A phenylalanine on a loop between two strands marks this site on a lipocalin/cytosolic fatty-acid binding domain-containing protein from sea urchins (Euechinoidea). The binder is a helical miniprotein of 80 residues. Structures and outcomes here are computed, so every statement about binding is a prediction drawn from a model of the interface.

Target sequence: MASPDFVGTYLLAKSEKFDEFMCALGVNFFLRKMGNQVTPELTIANKGDHYTFTSVSTFKTTTLEFDVGKEFETTTPDGRKVKSTVCVEDGKLVQKESTIGSAGDGKDCTYIRELEGSNKDLKVTCLLKDIECIRLYKRTSPLS

Starting binder: DPELEELIKEMLRVLREEVGATEDEVREIKEAIREVRDKMDEEVAEQLIANLRERKARGASKEEIVRRILEILRIFKKIQ

A model of the two together, with the target as the first chain:
Amino acid sequence: MASPDFVGTYLLAKSEKFDEFMCALGVNFFLRKMGNQVTPELTIANKGDHYTFTSVSTFKTTTLEFDVGKEFETTTPDGRKVKSTVCVEDGKLVQKESTIGSAGDGKDCTYIRELEGSNKDLKVTCLLKDIECIRLYKRTSPLS
Amino acid sequence: DPELEELIKEMLRVLREEVGATEDEVREIKEAIREVRDKMDEEVAEQLIANLRERKARGASKEEIVRRILEILRIFKKIQ
Repeated sequence: MASPDFVGTYLLAKSEKFDEFMCALGVNFFLRKMGNQVTPELTIANKGDHYTFTSVSTFKTTTLEFDVGKEFETTTPDGRKVKSTVCVEDGKLVQKESTIGSAGDGKDCTYIRELEGSNKDLKVTCLLKDIECIRLYKRTSPLS
Repeated sequence: DPELEELIKEMLRVLREEVGATEDEVREIKEAIREVRDKMDEEVAEQLIANLRERKARGASKEEIVRRILEILRIFKKIQ
């Protein structure tokens, strides 16, 4: 399960349908407006199949840590407890969540992370129901 | 909302006692919170408290933490 080199630092540059995505997750109005205003910086590091994602913004810092192919439990930024697995599919990191407990029915997200172009910018596709949210990050770290 | 009032009191206590903000700084933040009171609920207040503690735990100075919370409150003030 070899993956492309996602290691780097990325700054959010553009979002499409992020408010709609957050609204479908039940994020309250004021937190959605904050989310639409901030431009997080995402740092991806790995050692073998072990990854750490660190997202830093004016509002908060969040961290996600996982081993590729191994199911893990976490709390999402919007507060849902989920089981999540991240696999490499066609050179992309594909994260699939299933919400723990009945309160999360219809809120199972898929996140697809892929590198684009010669600069290896990061595209994150966030899928929920029929909503396709796109978040485009520009690489700010040197290519390795 | 009595739960929100308790969370706001806790936020000010964290600033004073855990972050080390001066009484003038706490007063300034309290007034900024008052200005966005209609845009604050328990979830927002809980997130702000968590953010103060996280920044302190990561080693941010009192000056940086105070500046950041005021910046966040200014963003909320602009929300229509």

That phenylalanine is the target's Phe59, flanked by Thr58 and Lys60. Nearby, a helical stretch of the target presents Phe30, Leu31, Lys33 and Met34, with Asn28 just ahead of it. The binder meets this surface mainly through helices 3 and 4. All swaps are in the binder, and each mutant is compared with the parent, the best design so far.

## Mutant 1

Glu43→Ile/Asn51→Asp/Arg68→Gln is expected to be a much weaker binder. In the parent, Glu43 hydrogen-bonds to the target's Asn28, Asn51 to its Phe59 backbone, and Arg68 rests on its Thr58. The mutant cannot be placed with confidence. Isoleucine cannot form side-chain hydrogen bonds and aspartate lacks asparagine's donor group, so lost polar anchoring may contribute.

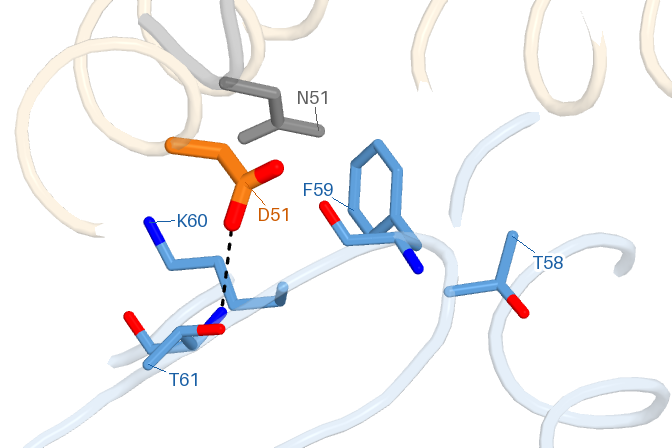
Asn51→Asp near the target's Phe59 and Lys60, with the old side chain gray, the new one orange and target residues blue. Dashes in these pictures mark polar contacts in a single prediction; only those that persist from model to model count as bonds in the text.

## Mutant 2

For Gln47→Leu/Asn51→Tyr/Glu71→Ser, predicted affinity is far lower. The parent's Gln47 only grazes the target's Phe59 and Lys60, while Glu71 lies against its Thr58. No reliable binding mode emerges. Tyrosine may be too long to repeat Asn51's backbone hydrogen bond, though the swaps cannot be judged separately.

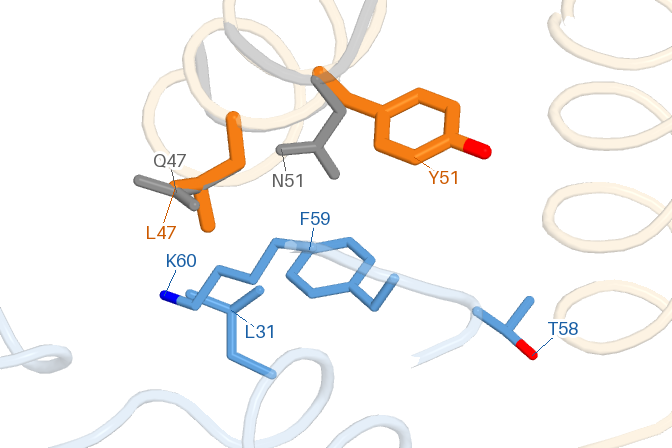
Gln47→Leu/Asn51→Tyr, overlaid on the parent's pose, near the target's Leu31, Phe59 and Lys60.

## Mutant 3

Asp41→Phe/Asn51→Glu/Arg55→Gln underperforms badly in silico. Asp41's hydrogen bond to the target's Asn28 disappears, and Phe41 finds no lasting partner. Glu51 and Gln55 merely brush the target, giving up the bonds to its Phe59 and Thr58 backbone. The binder's unchanged Lys39 and Glu43 lose their contacts too, suggesting that the interface loosens broadly.

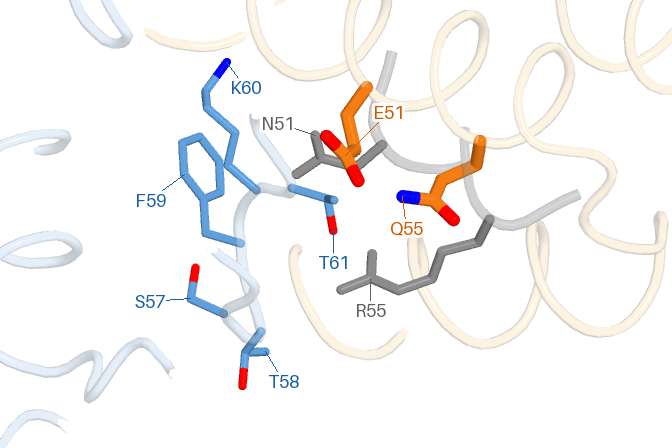
Arg55→Gln/Asn51→Glu beside the target's Ser57 through Thr61.

## Mutant 4

Arg55→Ser/Glu71→His/Ile79→Gln is predicted to destabilize the complex severely. Serine is probably too short to reach the target's Thr58 backbone as Arg55 does, and histidine changes the packing against that same threonine. Glutamine puts a polar group where Ile79 covers the target's Phe30 and Lys33. The mutant's position remains uncertain, so these are inferences from the parent.

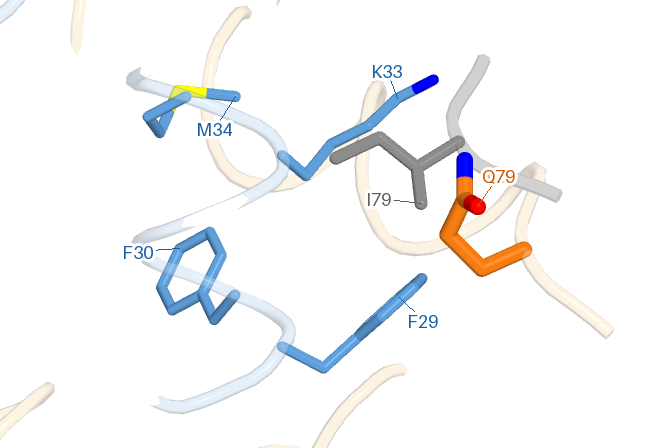
Ile79→Gln near the target's Phe30, Lys33 and Met34.

## Mutant 5

Leu48→Lys/Arg58→Gln/Gln80→Trp is expected to bind far more weakly, and the model settles on no arrangement. In the parent, Arg58 leans on the target's Thr61, while Leu48 and Gln80 just skim its Phe59 and Phe29, respectively. These modest contacts do not explain the drop, although a charge at 48 could disturb nonpolar packing.

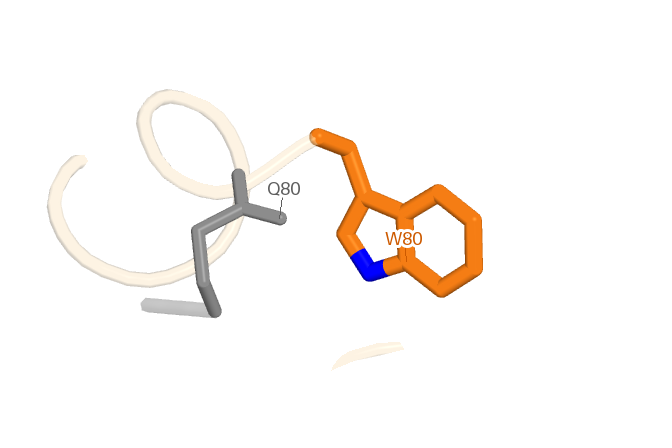
Gln80→Trp, overlaid on the parent's pose, with no target residue close enough to draw.

## Mutant 6

With Lys39→Glu/Val44→Gln/Arg58→Leu, predicted affinity falls steeply. The parent lays Lys39 on the target's Phe30, Val44 on its Leu31 and Arg58 on its Thr61. The mutant has no trustworthy placement. Glutamate offers the aromatic ring less hydrocarbon than lysine does, and glutamine is a polar partner for leucine, so poorer nonpolar packing is plausible.

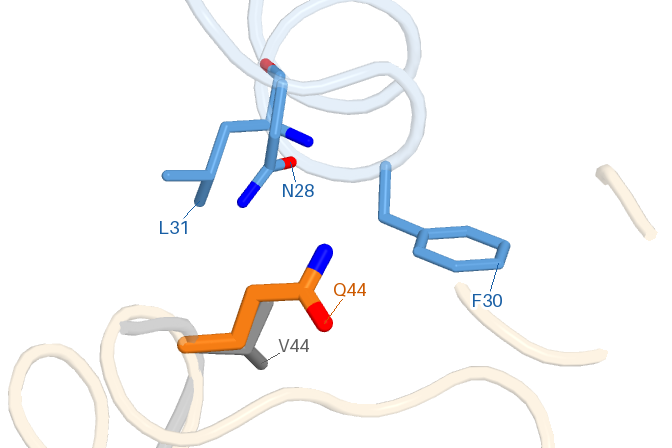
Val44→Gln, overlaid on the parent's pose, near the target's Asn28, Phe30 and Leu31.

## Mutant 7

Lys39→Gln/Leu48→Phe/Phe76→Tyr falls far behind the parent in silico. The binder's Phe76 nestles among the target's Phe30, Met34 and Phe59, bridging the helical stretch and the loop. A hydroxyl could be costly in that oily cluster, as could extra bulk at 48. Without a dependable model of the complex, neither can be singled out.

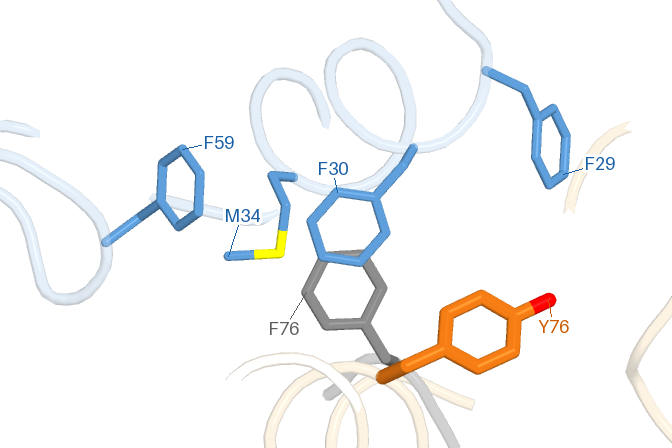
Phe76→Tyr among the target's Phe30, Met34 and Phe59.

## Mutant 8

Glu43→Tyr/Asn51→Asp/Ile72→Leu is predicted to destabilize the complex greatly, leaving its geometry unresolved. The parent's Ile72 fits against the target's Thr58 and Phe59, and leucine keeps the nonpolar character but branches differently. Asp51 again lacks the amide that suits the target's backbone, so the result need not reflect position 72.

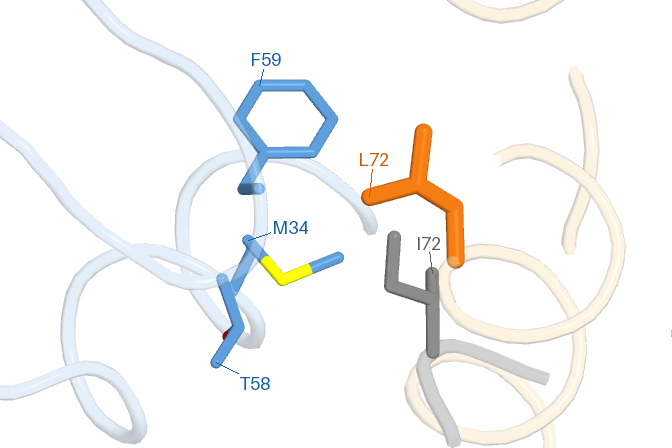
Ile72→Leu beside the target's Met34, Thr58 and Phe59.

## Mutant 9

Predicted affinity is much lower for Arg58→Tyr/Glu71→Arg/Ile72→Gln. Helix 4 now carries a reversed charge where it meets the target's Thr58 and an amide where it meets Phe59, while helix 3 loses the arginine that rests on the target's Thr61. No convincing complex forms in the model, perhaps because the close fit around the loop is disrupted.

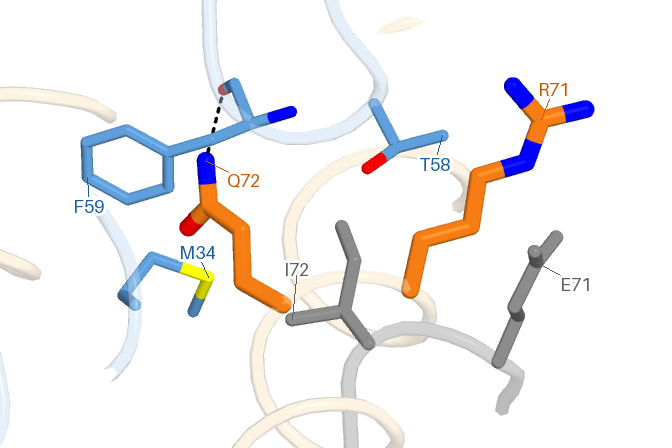
Ile72→Gln/Glu71→Arg near the target's Thr58 and Phe59.

## Mutant 10

Lys39→Met/Glu43→Tyr/Arg58→Leu is expected to be a far weaker binder. Met39 still covers the target's Phe30. Tyr43 keeps the target's Leu31 but trades the bond to Asn28 for backbone bonds at Pro77, Asp78 and Gly79. Leu58 makes no persistent contact, and the binder's Asn51, Arg68 and Ile79 each lose packing. The new bonds apparently do not repay losses across the original site.

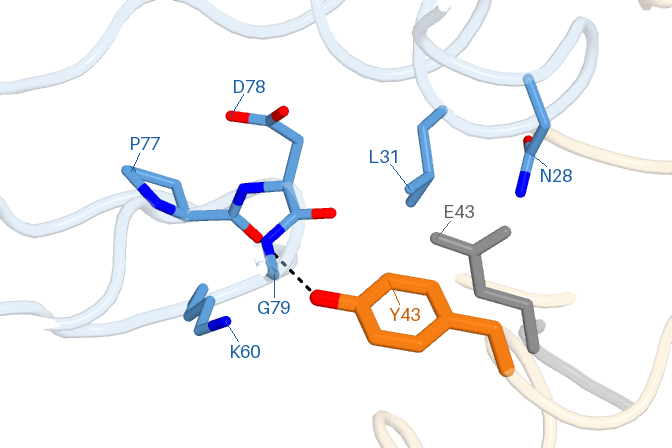
Glu43→Tyr with the target's Asn28, Leu31 and Pro77 through Gly79.

## Mutant 11

Asp41→Glu/Glu46→Arg/Ile75→Leu outperforms the parent in silico. The longer Glu41 keeps the hydrogen bond to the target's Asn28 and also reaches its Phe30. Leu75 stays on the target's Met34 while exchanging Gln37 for Thr58. Position 46 has no stable contact before or after, and the binder's Glu43 loses its bond to Asn28. Better packing is a reasonable explanation, though no swap is isolated. This mutant becomes the parent.

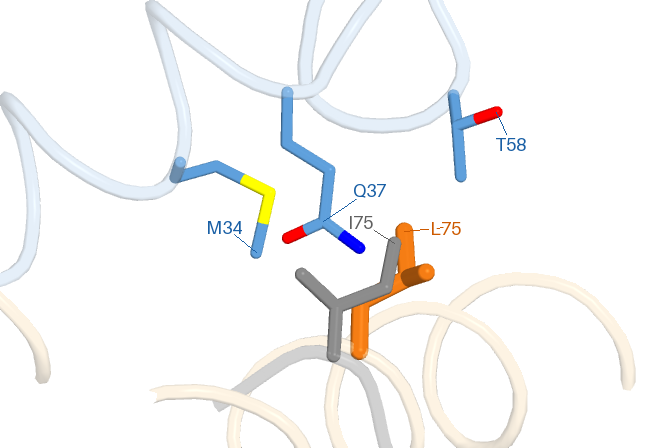
Ile75→Leu among the target's Met34, Gln37 and Thr58.

## Mutant 12

Met11→Ile/Gln47→Glu/Ile72→Ser is predicted to destabilize the complex sharply. In the new parent, Gln47 lies against the target's Leu31 and Phe59 and hydrogen-bonds to its Lys60. Met11, in helix 1, stays off the interface. The mutant cannot be positioned reliably. Small, polar Ser72 may leave the target's Phe59 poorly covered, or Ile11 may alter the binder's fold.

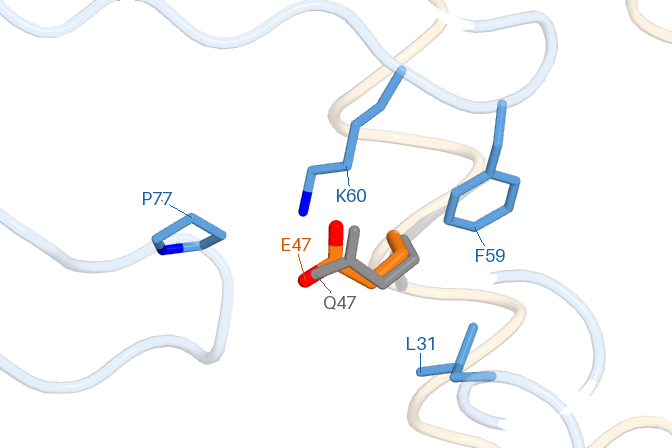
Gln47→Glu, overlaid on the parent's pose, near the target's Leu31, Phe59 and Lys60.

## Mutant 13

Glu43→Asp/Gln47→Glu/Glu54→Asp is expected to be a stronger binder. Glu47 retains the packing on the target's Leu31 and Phe59 and turns the hydrogen bond with Lys60 into a salt bridge. The shorter Asp43 keeps the target's Asn28 but releases Leu31, and Asp54 draws back from its Thr61. The binder's Arg68 gains a bond to the target's Thr58 backbone, while Arg55 loses one to the Ser57 backbone.

The salt bridge may help, but all three swaps carry forward together into the new parent. Glu47 also appears in mutant 12, whose loss therefore probably comes from the accompanying swaps.

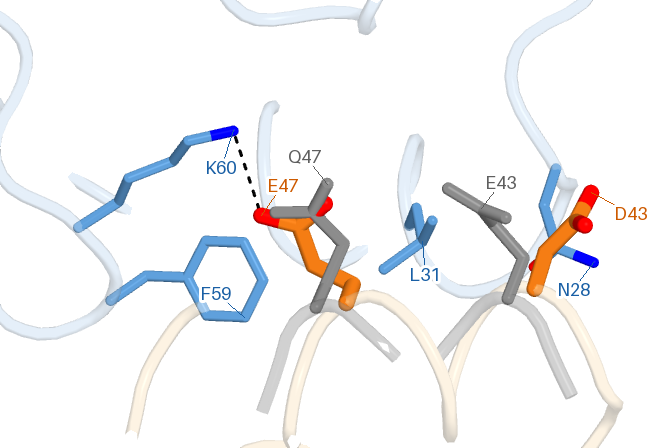
Gln47→Glu/Glu43→Asp with the target's Asn28, Leu31, Phe59 and Lys60.

## Mutant 14

Arg55→Phe/Ile72→Ala/Ile79→Val underperforms by a wide margin in silico, with no well-defined complex. Phenylalanine cannot reproduce Arg55's hydrogen bonds to the target's Thr58 and Phe59 backbone. Both isoleucines shrink, presumably thinning the cover over the target's Phe59 and Lys33.

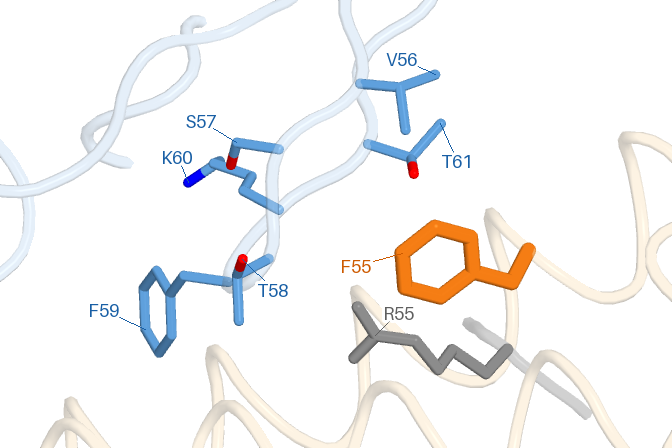
Arg55→Phe beside the target's Val56 through Thr61.

## Mutant 15

For Leu75→Asn/Phe76→His/Ile79→Trp, predicted affinity drops markedly. Polar side chains replace the pair that shields the target's Met34 and its nonpolar neighbors, and a bulky ring replaces the isoleucine on its Lys33. The placement is uncertain, but losing the hydrophobic face of helix 4 is a likely cause.

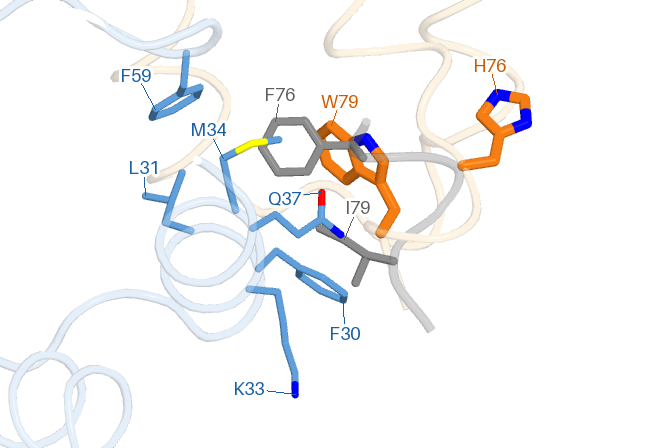
Ile79→Trp/Phe76→His, overlaid on the parent's pose, near the target's Phe30, Lys33, Met34 and Phe59.

## Mutant 16

Lys39→Glu/Glu47→Asp/Leu48→Glu is expected to bind much more weakly, and its orientation is left in doubt. Aspartate may be too short to both touch the target's Phe59 and pair with its Lys60, as Glu47 does. The other swaps put negative charges where the parent meets the target's Phe30 and Phe59, whose rings offer no compensating charge.

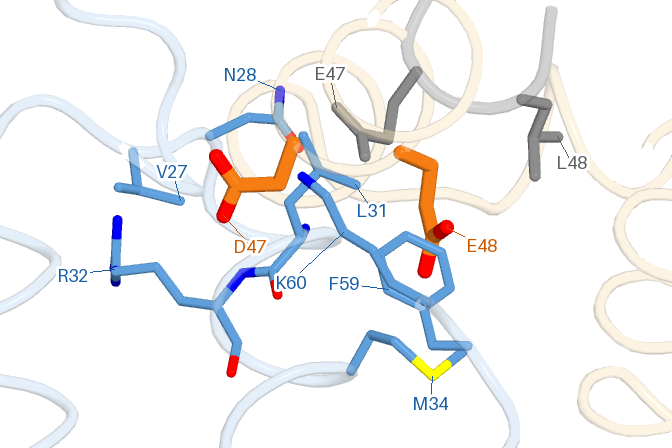
Glu47→Asp/Leu48→Glu, overlaid on the parent's pose, near the target's Leu31, Phe59 and Lys60.

## What the target wants

The best design is mutant 13, carrying Asp41→Glu/Glu43→Asp/Glu46→Arg/Gln47→Glu/Glu54→Asp/Ile75→Leu. Its predicted affinity is far higher than the starting binder's, and its interface is modeled with confidence.

Final binder: DPELEELIKEMLRVLREEVGATEDEVREIKEAIREVRDKMEEDVARELIANLRDRKARGASKEEIVRRILEILRLFKKIQ

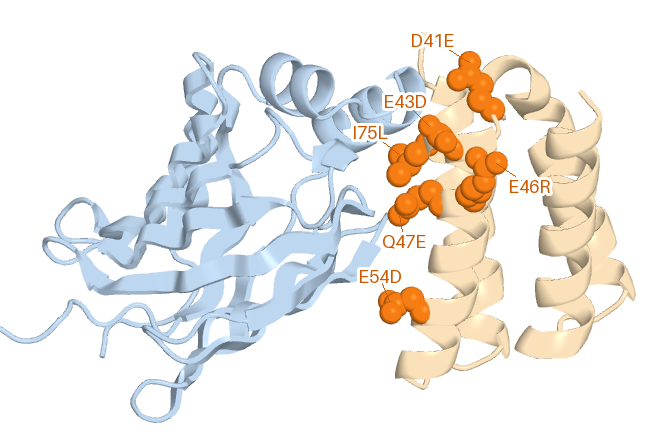
The final complex, with the target pale blue, the binder pale orange and side chains that differ from the start as orange spheres.

The predictions favor a nonpolar center. The binder's Ile72, Leu75 and Phe76 cover the target's Phe30, Met34 and Phe59, with Val44 on its Leu31 and Ile79 on its Lys33.

Around that center, they favor hydrogen-bond donors for the target's Thr58–Phe59 backbone, supplied by Asn51, Arg55 and Arg68. Acidic side chains suit particular spots: Glu47 pairs with the target's Lys60, and Glu41 and Asp43 meet its Asn28. Long, charged side chains complete the rim, with Lys39 on the target's Phe30, Glu71 on its Thr58, and Arg58 on its Thr61 and Thr63.

The predictions disfavor polar or smaller residues in the nonpolar center, loss of the donors at 51 and 55, and replacement of Lys39 or Arg58. Because the swaps always come in groups, these preferences are inferences from recurring patterns, and the contribution of any single position remains uncertain.